# Tuning a minibinder against an acyl dehydratase

The target is an acyl dehydratase from Alphaproteobacteria.

Target sequence: MHTRYFEGFKVGDTYETRAVTLTEGQMVDFSMQYDPQPIHTDREASKRGIHGDMISSGLQTLGLANRLWIELGLMGENNLGGPGLDNVRWPRPVFAGDTLRTVVEVVAARESKSKPDRGIVTFAFTTYNQNDEVVMTYECMDMIRREPRA

Starting binder: MADLELMTLEELAREYERLDRELRRVRREYYQQKEEAYDDDSEEEAERLERGGSMASLMRRLRRLRREMERVYRVYERKKREQERRDGRDHRR

The two are predicted to dock like this:
């Protein structure tokens, strides 16, 4: 685990997660719980749809990208949270067997004027499949603890 | 605005990268303002930024850039598949 304080995130820095294959079983399990549309749960119905096969819920892709980011262990207890996610887009479908990885870029960073113990960092996320095609993007603003003075 | 159908795969890739660089620049500017607004926790500062219209203008530019990049990508993918079809005719399965 290589946690950082706010000062360790510079605009333009990039991080790449490991890649993970999403299985049909995982897709159906998630979708039966959280997004039970036939295009995510029923292969036969999905064959009649516009994608010609069953696709992952966009919500599952989002959760997976977040999991992969958190697994890098860069913030840990230093992450104080933020106001939400911005501009979530799914420009291409995700199919069973697709292998996903996420690239994260620091797009903005500033010290907090009102809370001197932290800074504010905005991350942009781009998730790729095995063909280097973009399947999801979003931005997330987080407050991150500053390094304590010695 | 560019006639994407006349571009080669290499030219389309360069256009995509040009748009991506501009997107990153505008996105950084947008989030610098959004972070300042979030940090200030002040209606006065937030109202000042909104009155200037800067964040709304930046968001419109971001949406336009994303649409243009999507157009470039779709043309690139279609032309790439057409080239693969022509190349693959000698290797029919």

All structures and binding changes here are computed predictions, not measurements.

## Helix 3 and the end of helix 2

The binder is changed by M59K/R63D/R66F/Y73Q. Predicted binding improves, making this mutant the reference. On the binder's helix 3, Phe66 trades a salt bridge with target Glu139 for packing against target Arg89 and Thr137. Lys59 adds a hydrogen bond to target Asn87, while Asp63 and Gln73 only graze the surface. The new packing and hydrogen bond plausibly outweigh the lost ion pair, though no change is tested alone.

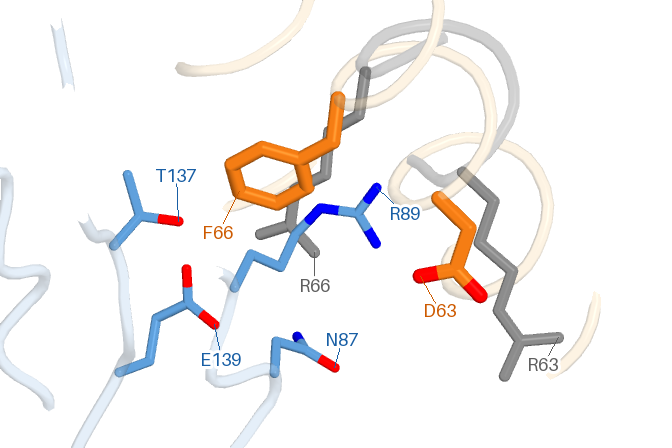
R66F and R63D, with old side chains in gray, new ones in orange, and target Asn87, Arg89, Thr137 and Glu139 in blue. Here and below, any dashes link polar atoms that lie close in one sampled model; some don't hold up in repeat predictions, and the text doesn't count them.

Consider E36G/D39R/R67A/E77Q. Relative to the reference, predicted affinity drops sharply, and no reliable complex emerges. Binder Asp39, on helix 2, normally pairs with target Arg110 and hydrogen-bonds along the target's Ser112–Ser114 loop. Arginine there would probably be repelled, while Gly36 removes packing on that same target arginine.

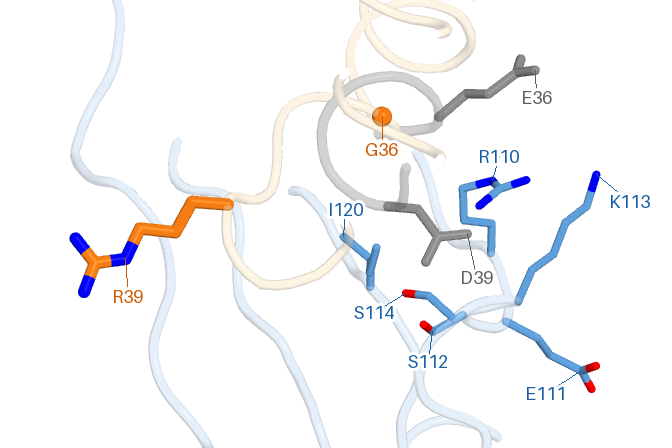
D39R and E36G, overlaid on the reference pose beside target Arg110, Ser112, Lys113 and Ser114.

Mutant R24Q/R28Y/Y38F/F66I behaves as a weaker binder in the prediction. Binder positions 24 and 28 both give up salt bridges to target Glu105, and Ile66 fails to keep the phenylalanine's contacts. Binder Phe38 packs on target Pro83, Ile120, Met141 and Met143 just as tyrosine does, so it is the least likely culprit.

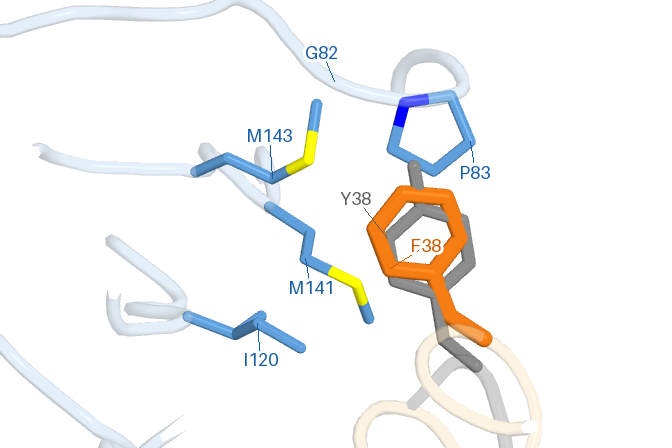
Y38F beside target Pro83, Ile120, Met141 and Met143.

According to the model, E35L/D39A/F66L/E70D greatly decreases binding, leaving the binder without a credible placement. Leu35 cannot make the glutamate's hydrogen bonds to target Ala109 and Thr122, and Ala39 cannot make the aspartate's polar network. The shorter Asp70 may also struggle to reach target Arg89. With both helices altered, the blame cannot be divided.

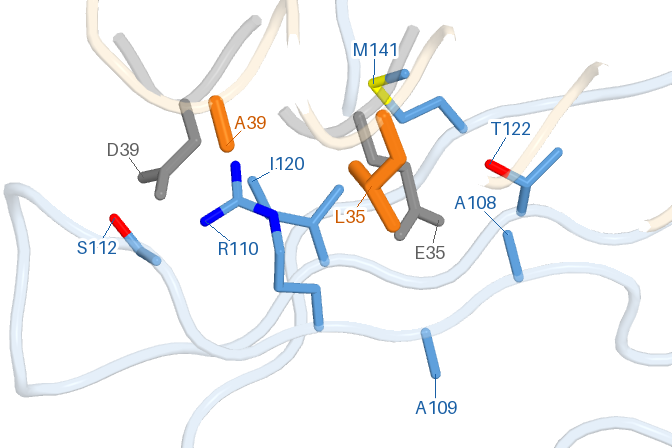
E35L and D39A near target Ala109, Arg110, Ser112 and Thr122.

Y31H/D39S/F66H/E77R is worth a look, because it severely impairs predicted binding. No dependable pose remains. In the reference, binder Tyr31 lies over target Val107 and Thr122 and hydrogen-bonds to target Asp86 and Glu139, a span that histidine is probably too short to cover. Ser39 also removes the charge facing target Arg110.

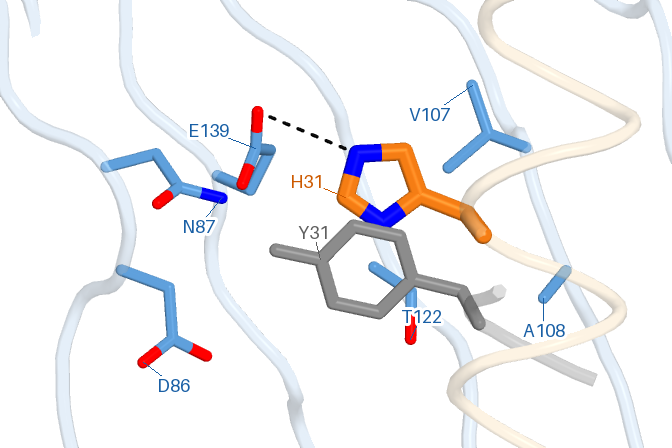
Y31H among target Asp86, Val107, Thr122 and Glu139.

## The target's strands and Arg92 loop

The next changes are L23F/E35I/E70M/R74D. Predicted binding is enhanced, and this mutant becomes the reference. Binder Ile35 packs on target Ala108, Ala109, Arg110, Ile120 and Met141, suggesting that this largely nonpolar patch can do without glutamate's hydrogen bonds. Met70 exchanges a salt bridge with target Arg89 for packing on target Val134, while staying against Pro91, and binder Asp63 takes over the bridge. Asp74 pairs with target Arg92, where the old arginine offered only a like charge. Phe23 makes no lasting contact.

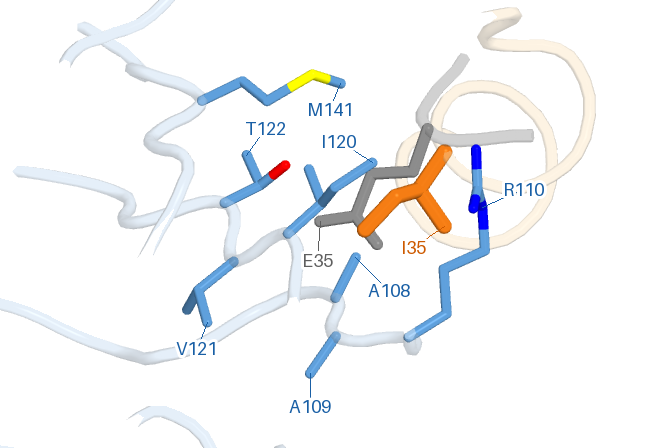
E35I against target Ala108, Ala109, Arg110, Ile120 and Met141.

Take Y38F/F66R/Q73H/R93G. Computed affinity falls far below the reference. Binder Arg66 recovers its bridge to target Glu139 but forfeits packing on target Arg89, Pro91 and Thr137. His73 keeps only a backbone hydrogen bond to target Asp132, abandoning the glutamine's hold on target Arg92, Glu133 and Val134. Gly93 loses a bridge to that glutamate too. Phe38 again retains its packing, which points to the other changes.

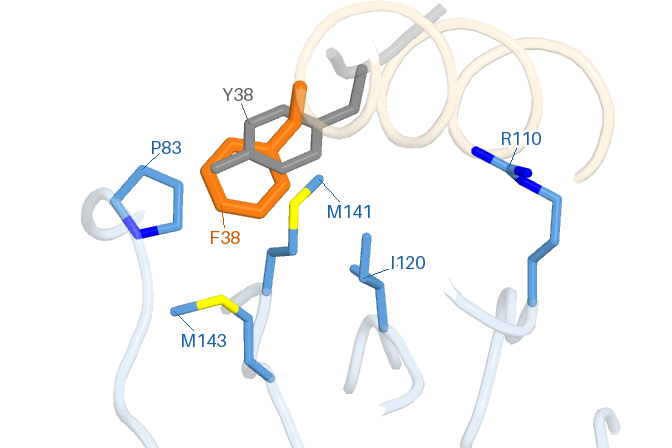
Y38F next to target Pro83, Ile120, Met141 and Met143.

Mutant R28K/E43D/K59E/R93L comes out as a poorer binder in the model. Binder Lys28 keeps the positive charge yet loses target Glu105 and Val107, touching only Val11, so arginine's reach and flat end may matter. Glu59 drops the hydrogen bond to target Asn87, and Leu93 loses target Phe95 and Glu133. Binder position 43 stays off the interface.

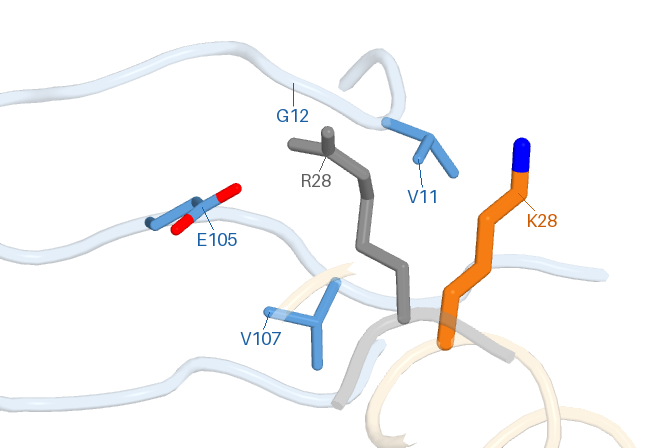
R28K near target Val11, Glu105 and Val107.

The model has K34N/E44D/G52A/E77A increasing binding, so these changes are carried into the reference. Binder Glu77 sits close to target Glu133, and alanine removes that likely repulsion. Asn34 only brushes the target, and Asp44 and Ala52 make no steady contact, although alanine may stabilize helix 3. Binder Asp39 also gains hydrogen bonding to target Arg110 and Ser114. The new side chains themselves explain little, so charge relief is only a candidate cause.

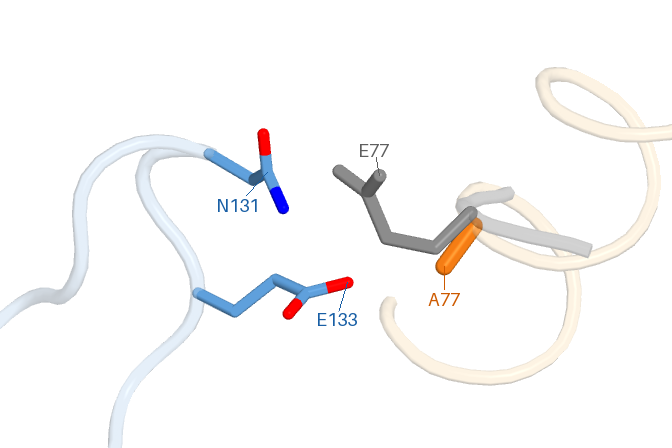
E77A beside target Asn131 and Glu133.

## Helix 2 along the target's sheet

F23L/I35D/K59L/F66Y is predicted to impair binding heavily. Binder Asp35 hydrogen-bonds to target Thr122 but packs less widely than isoleucine, probably a poor return for putting a charge in this patch. Leu59 cannot hydrogen-bond to target Asn87 through its side chain, and Tyr66, despite keeping a ring, loses target Pro91.

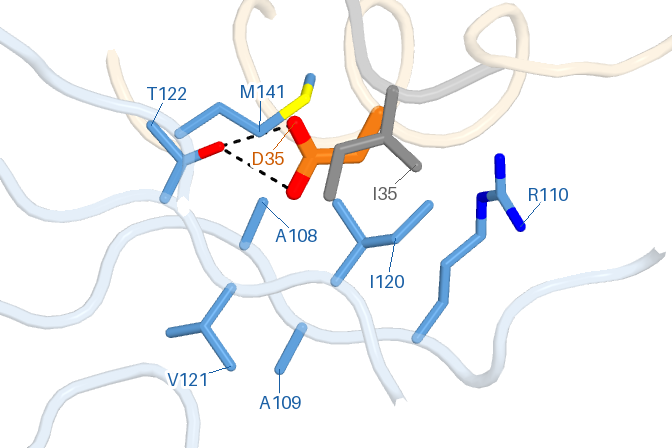
I35D among target Ala108, Arg110, Ile120 and Thr122.

With R27Y/D40S/D63A/A77V, the expected effect is a major loss of binding, and the model finds no convincing arrangement. The reference's Arg27, Asp40 and Asp63 form salt bridges with target Glu105, Lys113 and Arg89, respectively. Neutralizing them together removes charge pairing across the interface, which seems a likelier cause than valine at the peripheral binder position 77.

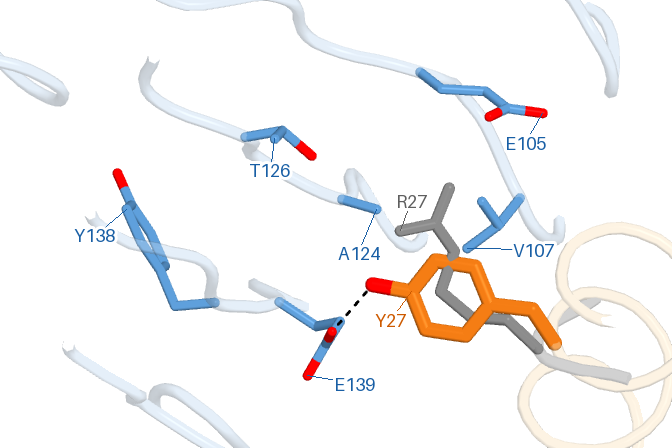
R27Y near target Glu105, Val107, Ala124 and Glu139.

Now consider Y31K/I35W/D39Q/D41H. Predicted affinity is much lower, with no trustworthy pose. Lys31 lacks the ring that covers target Val107 and Thr122, Trp35 may be too bulky for isoleucine's niche, and Gln39 offers no charge to target Arg110. These binder residues occupy successive turns of helix 2, so much of its contact face is disturbed at once.

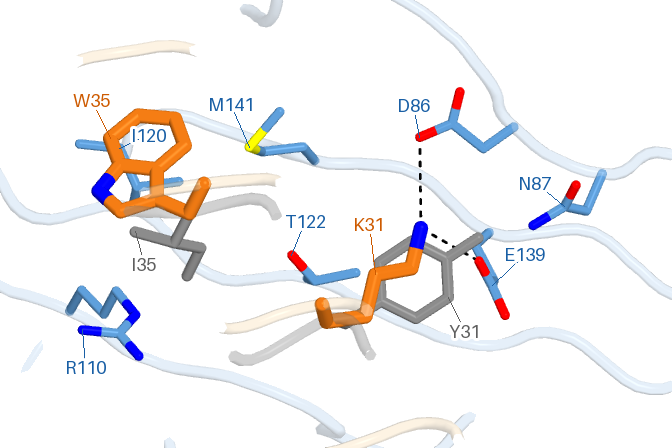
Y31K and I35W near target Asp86, Arg110, Ile120, Thr122 and Glu139.

Mutant F23E/Y31A/I35P/E36R is modelled as a badly compromised binder that sits in a shifted position. Ala31 still touches target Val107 and Thr122 but loses the tyrosine's hydrogen bonds. Pro35 loses isoleucine's packing and probably distorts helix 2. Binder residue 36, previously paired with target Arg110 and Lys113, now pairs with target Asp86, consistent with its reversed charge.

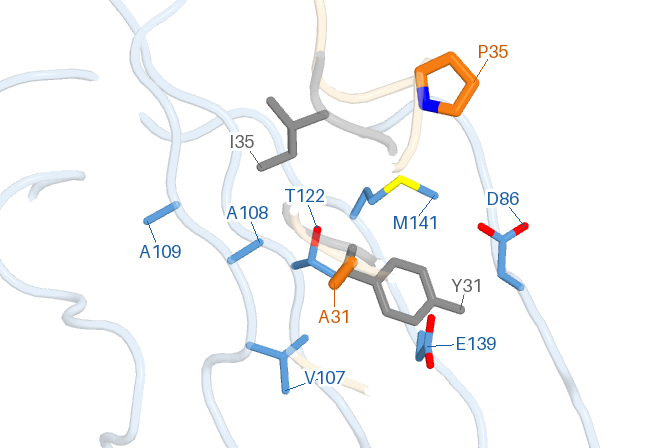
Y31A and I35P near target Val107, Ala108, Thr122 and Glu139.

In the prediction, R28F/Y31R/N34I/A77E decreases binding drastically, and the binder's position becomes uncertain. Phe28 cannot bridge to target Glu105, and Glu77 restores the like charge near target Glu133. Arg31 might seem suited to target Asp86 and Glu139, but neither basic replacement for the binder's tyrosine appears in a successful mutant.

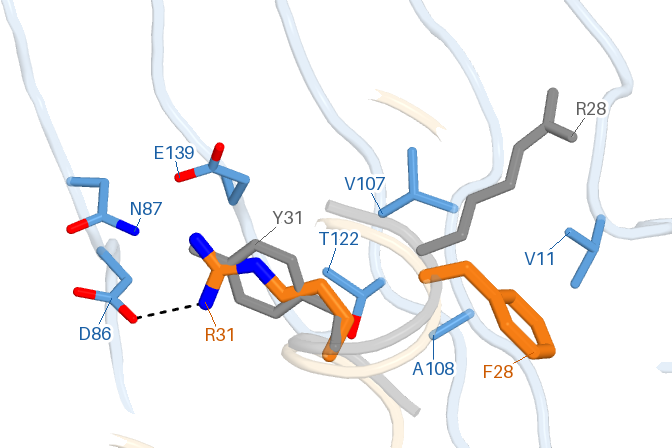
Y31R and R28F near target Val11, Asp86, Val107 and Glu139.

## The patch around target Pro91

F23L/Q32L/F66H/D74S deserves a look, as it strongly weakens predicted binding. Binder Leu32 gains packing on target Ala108, but His66 no longer rests on target Arg89, Pro91 or Thr137, and Ser74 gives up the bridge to target Arg92. A smaller, more polar ring appears to be a poor substitute for phenylalanine.

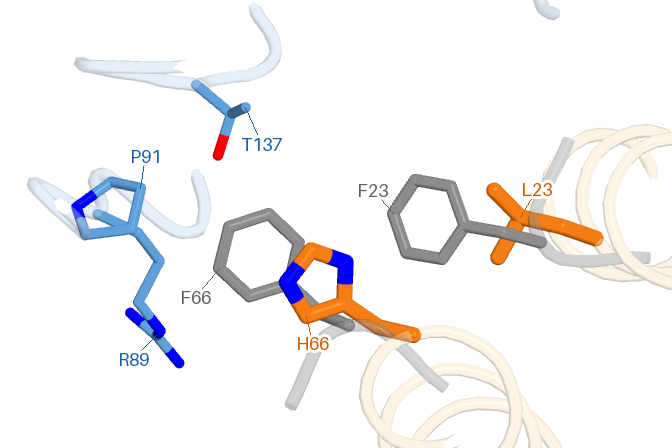
F66H and F23L, with target Arg89, Pro91 and Thr137.

The binder is changed by R28L/F66G/M70Q/Q73R. What follows is a large predicted impairment. Gly66, Gln70 and Arg73 all lose steady contact, releasing much of helix 3 from the target's surface around Pro91 and Val134. Binder Leu28 packs on target Val11 and Ala108 but cannot pair with target Glu105. Binder Arg24 picks up that bridge without rescuing the mutant.

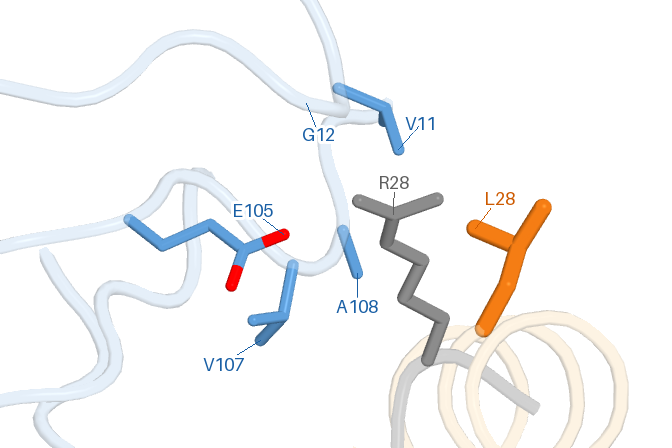
R28L near target Val11, Glu105, Val107 and Ala108.

## The complex as a whole

The best design combines M59K/R63D/R66F/Y73Q, L23F/E35I/E70M/R74D and K34N/E44D/G52A/E77A. It is predicted to bind far better than the starting binder, with a confidently modelled interface.

Final binder: MADLELMTLEELAREYERLDREFRRVRREYYQQNIEAYDDDSEDEAERLERAGSMASLKRRLDRLFREMMRVQDVYARKKREQERRDGRDHRR

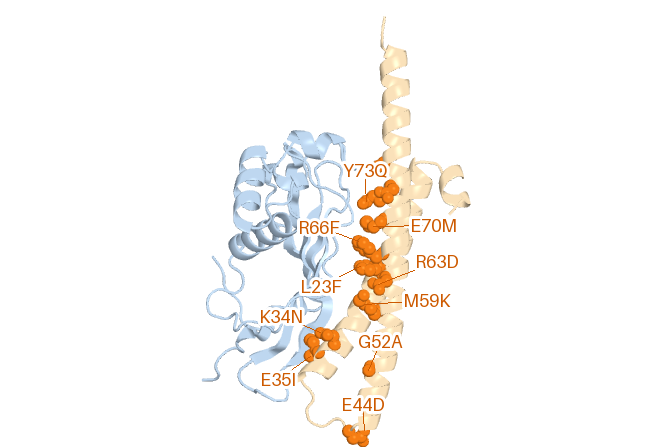
The final complex, with the target in pale blue, the binder in pale orange, and side chains that differ from the start as orange spheres.

Since the changes come in groups, the preferences at single positions are inferences. On binder helix 2, the predictions favor Arg27 and Arg28 facing target Glu105, and Tyr31 for both packing on the sheet and hydrogen bonding to target Asn87 and Glu139. Binder position 35 suits isoleucine against target Ala108 and Ile120, while position 38 packs with either tyrosine or phenylalanine. The binder's acidic Glu36, Asp39 and Asp40 complement target Arg110 and Lys113. Every mutant replacing Tyr31 or Asp39 is predicted to bind much worse.

On binder helix 3, the predictions favor Phe66 and Met70 around target Pro91, flanked by Asp63 and Asp74 pairing with target Arg89 and Arg92. Binder Lys59 and Gln73 supply hydrogen bonds to target Asn87 and Arg92, and alanine at binder position 77 keeps charge away from target Glu133.

The predictions argue against neutralizing or reversing the paired charges, putting proline or a very bulky residue at binder position 35, and replacing binder Phe66, even with a similar ring.